Side-chain swaps in a minibinder for dynein light chain roadblock

The target was dynein light chain roadblock.

Target sequence: MTPVEETLKRIQSHKGVIGTMVVNAEGIPIRTTLDNSTTVQYAGLLHHLTMKAKSTVRDIDPQNDLTFLRIRSKKHEIMVAPDKEYLLIVIQNPCE

Starting binder sequence: MSDKEIKEFLEKFDEVWDNSDKMSNKEVLEKLIKIWEEILKASGESEDAKEVYEKFLEDVKANSESKRNMVIIARYFLLMFILRLQ

This is the structural model for those sequences.
Amino acid sequence: MTPVEETLKRIQSHKGVIGTMVVNAEGIPIRTTLDNSTTVQYAGLLHHLTMKAKSTVRDIDPQNDLTFLRIRSKKHEIMVAPDKEYLLIVIQNPCE
Amino acid sequence: MSDKEIKEFLEKFDEVWDNSDKMSNKEVLEKLIKIWEEILKASGESEDAKEVYEKFLEDVKANSESKRNMVIIARYFLLMFILRLQ
């Protein structure tokens, strides 16, 4: 098992984690712990939202950069960490 | 950094998580930072490792009210570093 696959499995093993994925600069998922249709849907939505968040942060202050994005809703807490051309995405339950 | 070393670091994060209900949030935070310092040393303190470490510090401190989120962050920044090596 590759180190990438092992790390994803360990993240997925946390109680409350629904899924983990890695998405490239074009919004294409390159690694996932979720089924294909869910992965494609979530990757596209979160890529688009994150690109908008990045531009908003820079439009407000050009000396600033988005470092992470956290979205909390009734059913989910989504963490997005942009790095280089990748987005690291974790989707989890919001409460204990 | 070898696959064996990566697995050993993942096991250290498992240990922190498995013991976390007996630890304060501050204790979990400090332990995760110490493990990441070991990761930085094992990487040879490359520029990629230093950059990922600084991002990890920002995110883990911002999430220090949740032991679950701190441990998840420690793991997914290790994933970020592994991806940079490819």

All structures and all changes in binding described here were computed, not measured.

1. D14I was predicted to weaken binding greatly. In the starting design, D14 on the binder's first helix formed a salt bridge with target R10. Isoleucine has no charge with which to pair with an arginine, and the variant could not be placed on the target with confidence. The lost charge pair was a plausible cause, although no reliable structure showed it. The starting design remained the baseline.

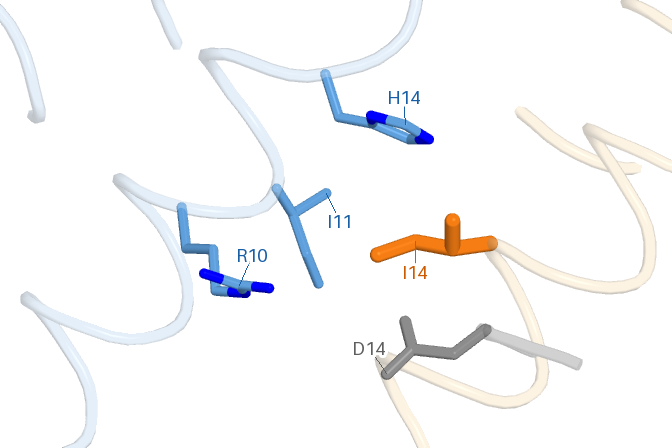
D14I is shown with the old side chain in gray, the new one in orange, and target R10, I11 and H14 in blue. Each close-up shows one of several predicted models, with close polar atoms joined by dashes; the text counts only contacts that most of the models share.

2. The L10G design, modelled in complex with the target, appeared to be a far stronger binder. Leucine on helix 1 had rested against target E6, T7 and R10. Glycine gave up that packing, and its backbone formed a hydrogen bond with target R10. Although glycine usually destabilizes a helix, removing the side chain may have let this one settle more comfortably against the target helix. L10G was carried into the baseline.

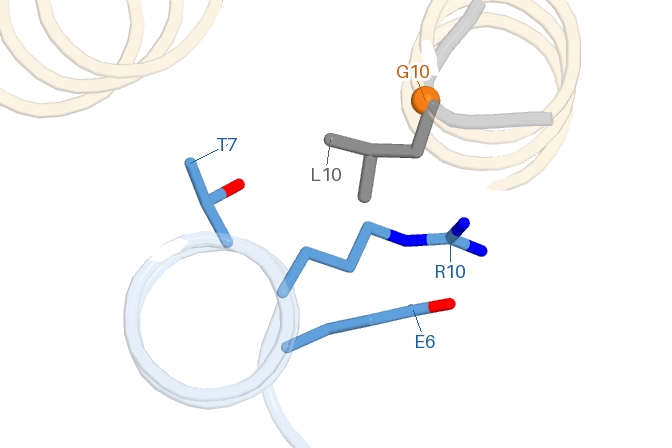
L10G is shown beside target E6, T7 and R10.

3. Design I72K, evaluated against the target, showed a large loss in predicted affinity. I72 on binder helix 4 had lain against target H14, M79 and V90, a mostly nonpolar patch. With lysine there, no dependable model of the complex emerged. Burying a charge among these side chains would probably have been costly, and the swap was dropped.

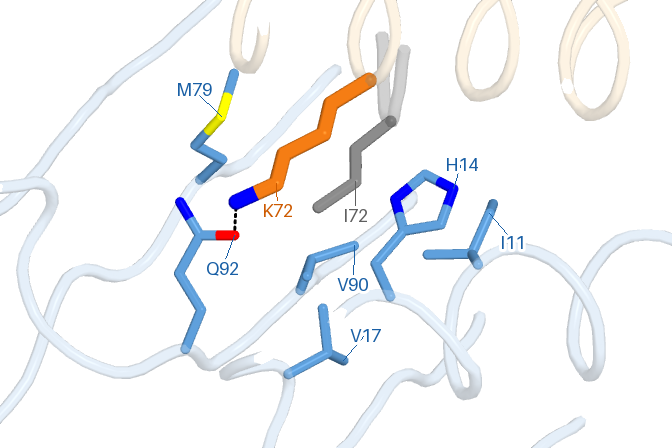
I72K is shown among target I11, H14, V17, M79, V90 and Q92.

4. The binder was changed by D14R, and a severe impairment of predicted binding followed. The salt bridge to target R10 disappeared, and arginine found no lasting partner. Binder R75 also lost its packing against target H14, while binder Y76 gained hydrogen bonds to the backbone of target M79 and L88. Since both a neutral and a positive replacement fared badly, position 14 appeared to need its negative charge. The baseline kept D14.

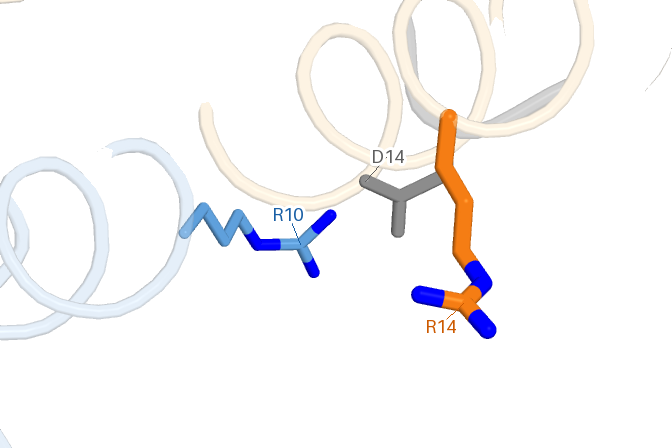
D14R is shown with target R10.

5. The G10D design was classed by prediction as strongly affinity-reducing. Aspartate hydrogen-bonded to target T7 and leaned on target R10, and binder I82 gained contact with target V4, but glycine's backbone hydrogen bond to R10 was gone. Leucine and aspartate both did much worse than glycine, suggesting that this spot had little room for a side chain. G10 was retained.

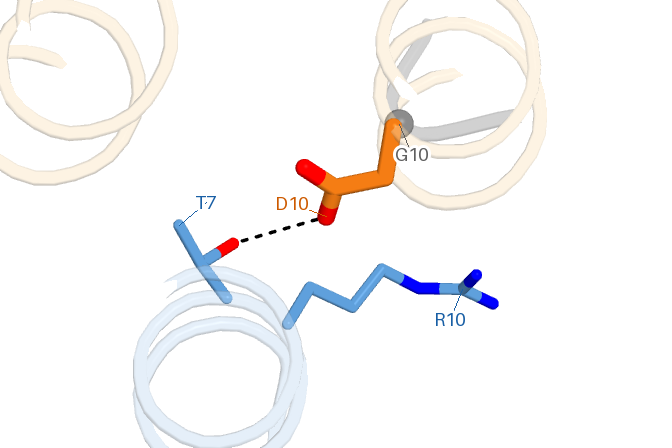
G10D is shown next to target T7 and R10.

6. Relative to the baseline, V71H was expected to reduce binding. Histidine on helix 4 touched target H14, as valine had, but its neighbors were disturbed: binder I72 no longer packed against target M79, nor binder R75 against target H14. The larger, more polar ring may have pushed this stretch of helix out of position. Valine stayed.

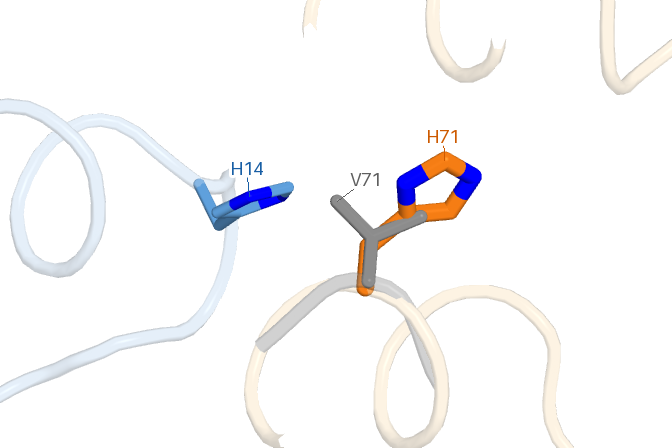
V71H is shown alongside target H14.

7. N63L weakened computed binding. Asparagine on binder helix 3 had hydrogen-bonded to target R70, whereas leucine lay against target F68 and R70. Elsewhere, binder D48 gained a salt bridge with target K84, binder I73 reached target F68, and binder Y76 hydrogen-bonded to the backbone of target L88. These additions apparently did not make up for removing a polar partner from the arginine, and the swap was set aside.

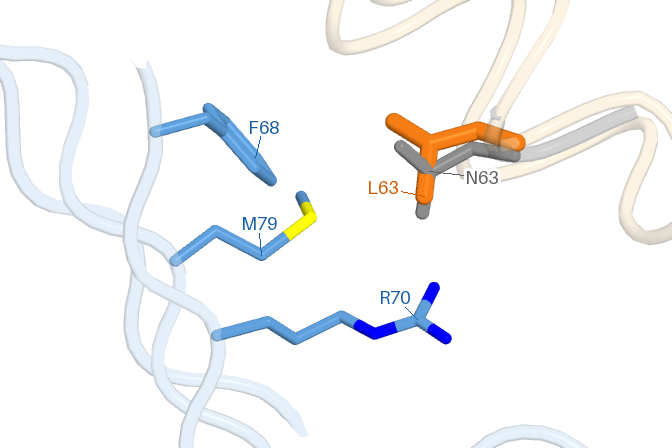
N63L is shown with target F68, R70 and M79.

8. Modelled with the target, the Y76W design seemed to bind about as well as the baseline. Tyrosine on helix 4 had contacted target M79, A81 and V90. Tryptophan kept these and spread across the target's strands to F68, V80, L88 and I89, while binder N63 and I73 also met target F68. The broader contact brought no clear predicted benefit, so coverage alone seemed a poor guide to fit. The baseline was unchanged.

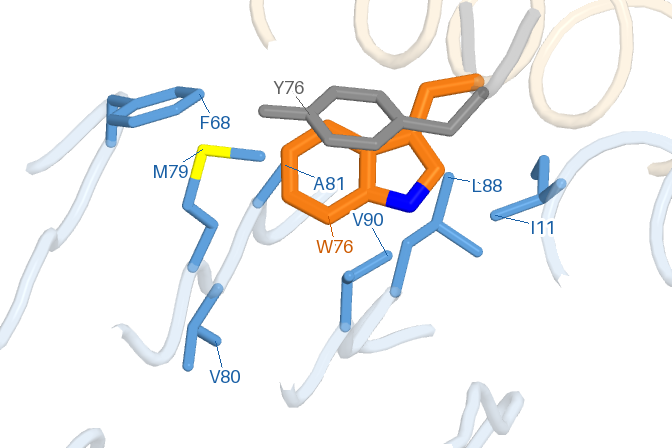
Y76W is shown among target I11, F68, M79, V80, A81, L88 and V90.

9. Design E65Y gave a large loss in computed affinity. Glutamate in the binder loop before helix 4 had formed a salt bridge with target R70, and tyrosine instead hydrogen-bonded to that arginine and rested on it. Binder D59 took up a salt bridge with R70, and binder Y76 gained hydrogen bonds to the target backbone. However, binder K55 lost its salt bridge to target D83, binder R68 its bond to the backbone of target N93, and binder N69 its packing against target M79. The bulky ring may have shifted the wider interface. The swap was not kept.

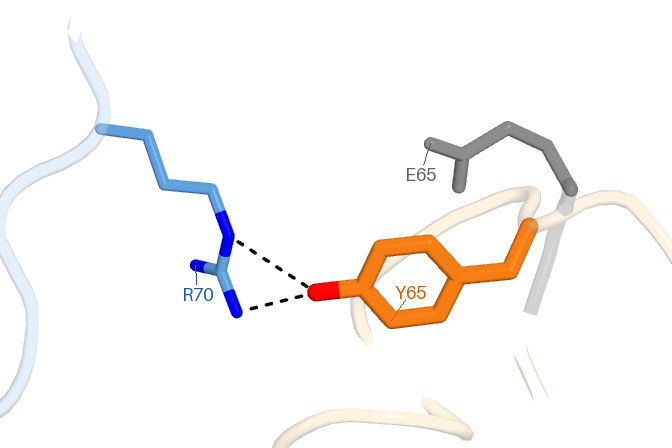
E65Y is shown beside target R70.

10. When the binder was changed by R84W, predicted binding was badly impaired. Near the end of helix 4, arginine had formed a salt bridge with target D83 while lying against target K84, despite their like charges. The tryptophan design had no trustworthy bound arrangement. A large uncharged ring was presumably a poor match for this charged loop, and the binder kept R84.

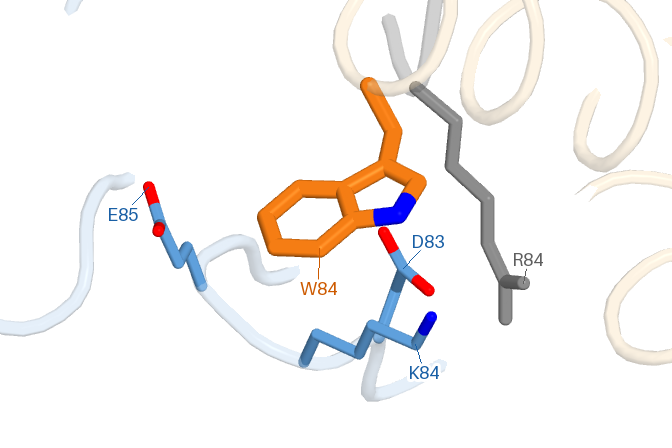
R84W is shown with target D83, K84 and E85.

11. Prediction classed L83H as sharply affinity-reducing. Leucine on helix 4 had nestled against target V22 and Y86, but histidine only grazed these and target V4. Binder I72 also lost contact with target V90, although binder Y76 gained a hydrogen bond to the backbone of target A81. The polar ring probably filled this hydrophobic site less well, and leucine was retained.

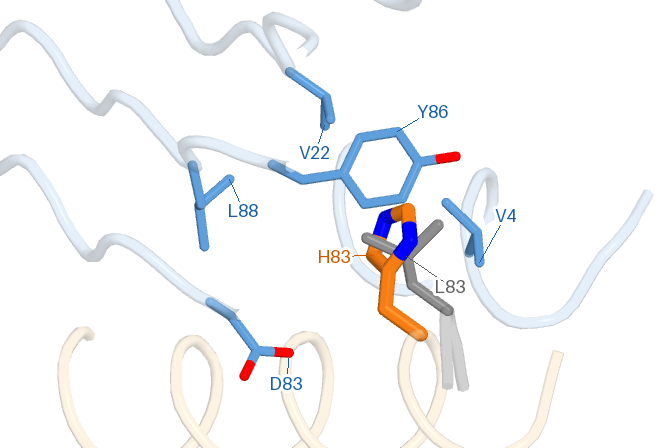
L83H is shown among target V4, V22, D83, Y86 and L88.

12. The modelled effect of I82V, relative to the baseline, was to reduce binding. Valine on helix 4 preserved isoleucine's contact with target P3 and added target V4. Binder L83 reached target L88 and binder Y76 gained hydrogen bonds to the target backbone, while binder N69 and I72 drew away from target M79 and V90, respectively. These mixed changes did not clearly explain the result. I82 stayed.

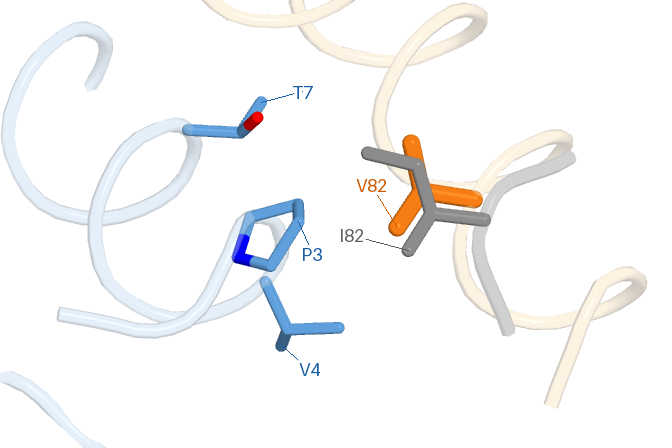
I82V is shown next to target P3, V4 and T7.

13. Y76I improved predicted binding. Where tyrosine had covered target M79, A81 and V90, isoleucine sat against target L88 and V90. Binder I73 and F77 now met target F68, and binder L83 met target L88, though binder N69 lost contact with target M79. A compact, branched side chain may have let helix 4 seat itself on the target's strands better than either aromatic ring had. Y76I joined L10G in the baseline.

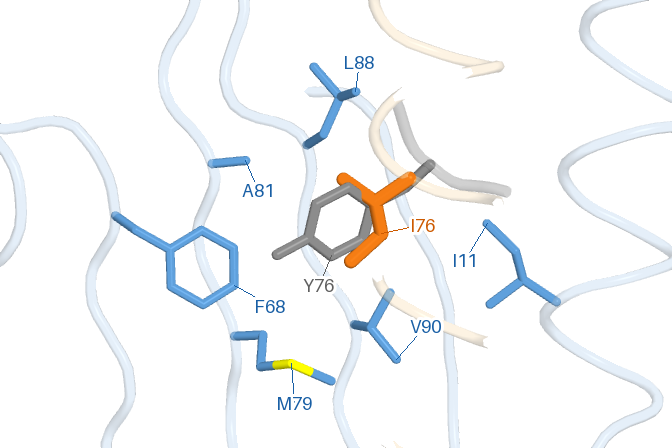
Y76I is shown among target I11, F68, M79, A81, L88 and V90.

14. The L40K design, modelled in the complex, seemed essentially no different as a binder. Position 40 lay on helix 2, where neither leucine nor lysine made persistent contact with the target. This probably explained why the added charge mattered so little. The swap was not carried forward.

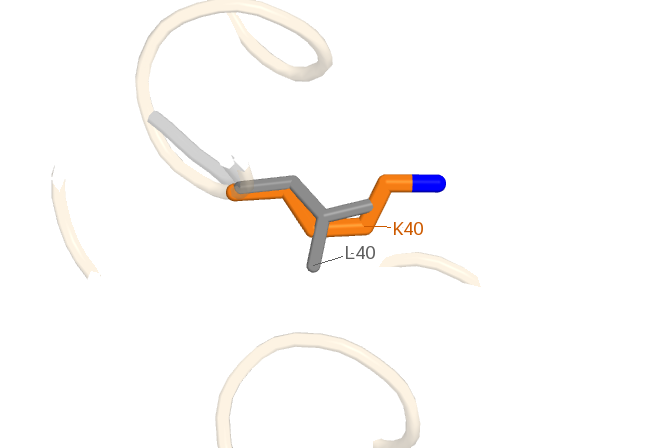
L40K is shown with no target residue near enough to be drawn.

15. Design E65D showed no appreciable change in predicted affinity. The shorter aspartate lost the salt bridge to target R70 and made no other stable contact. Target M79 gained packing from binder N69 and I76 and lost it from binder I73. The salt bridge thus seemed dispensable, at least in this baseline, which pointed to tyrosine's bulk as the likelier problem in E65Y. The baseline kept E65.

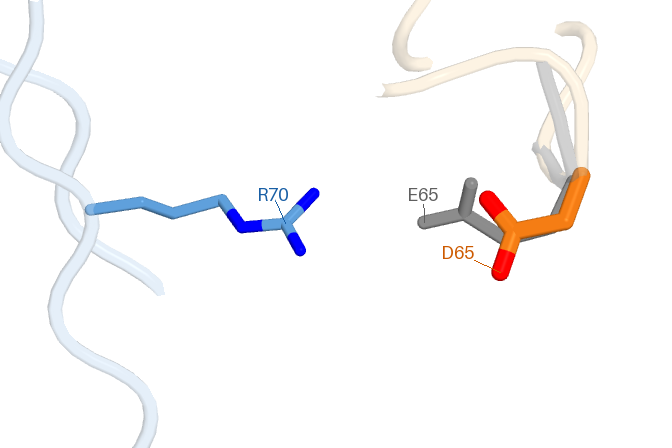
E65D is shown with target R70.

16. Changing the binder by R68L had almost no net effect on computed binding. Arginine on helix 4 had hydrogen-bonded to target Q92 and to the backbone of target K15 and N93, and had touched target C95. Leucine lay against target H14 instead, while target M79 gained contact with binder N69 and I76 and lost it with binder I72. New nonpolar packing may have offset the lost hydrogen bonds, which often contribute little when water can replace them. R68 was retained.

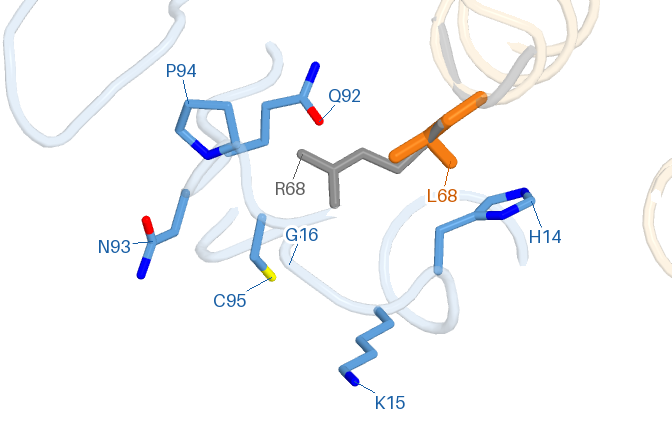
R68L is shown among target H14, K15, G16, Q92, N93, P94 and C95.

17. The E11K design was classed by prediction as roughly affinity-neutral. Glutamate and lysine at this helix 1 position each only brushed target R10. Unlike binder D14, the residue seemed too loosely engaged with that arginine for its charge to matter. The swap was not adopted.

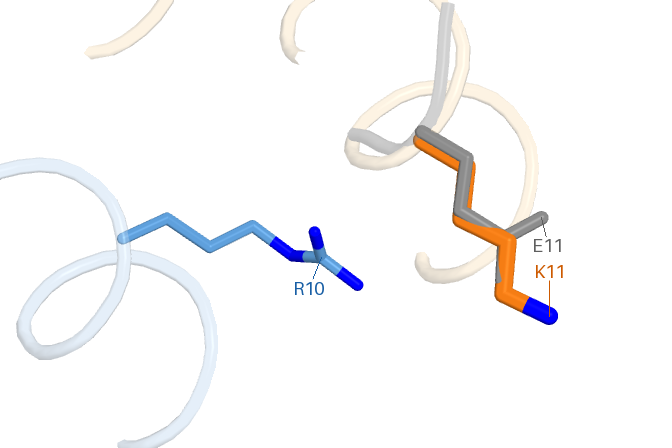
E11K is shown beside target R10.

The best design overall was design 13, L10G/Y76I. It was predicted to bind far better than the starting design, and its interface was modelled with confidence.

Final binder sequence: MSDKEIKEFGEKFDEVWDNSDKMSNKEVLEKLIKIWEEILKASGESEDAKEVYEKFLEDVKANSESKRNMVIIARIFLLMFILRLQ

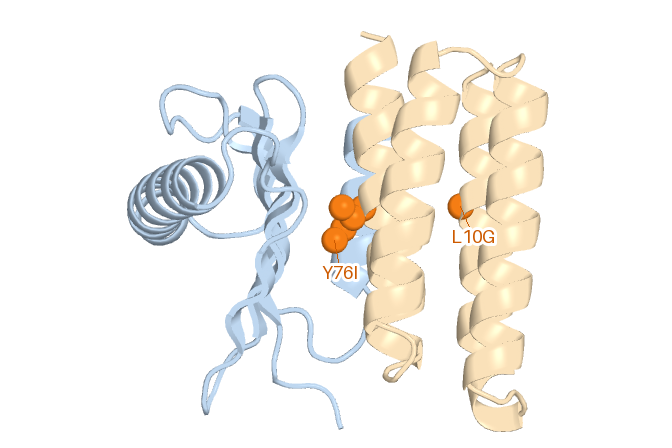
The whole final complex is shown with the target in pale blue, the binder in pale orange, and the L10G/Y76I positions as orange spheres.

The predictions favored a binder whose fourth helix laid aliphatic side chains along the target's nonpolar surface: I72 against target H14, M79 and V90, I76 against target L88 and V90, and L83 against target V22, Y86 and L88. At binder position 76, isoleucine was preferred to tyrosine, and tryptophan offered no advantage. Alongside these, valine was preferred to histidine at 71, and isoleucine to valine at 82. On helix 1, glycine suited position 10 far better than leucine or aspartate.

Around this core, the predictions favored polar partners for particular target charges: binder D14 for target R10, binder R84 for target D83, and binder N63 for target R70. Binder positions 11, 40 and 68 tolerated the swaps tried, and position 65 accepted a shorter acid. The changes to avoid, by these predictions, were removing the charge pairs at binder positions 14 and 84, replacing the hydrogen-bonding group at 63 with a nonpolar one, putting charged or polar groups at 72 or 83, and adding bulk at 10, 65 or 71.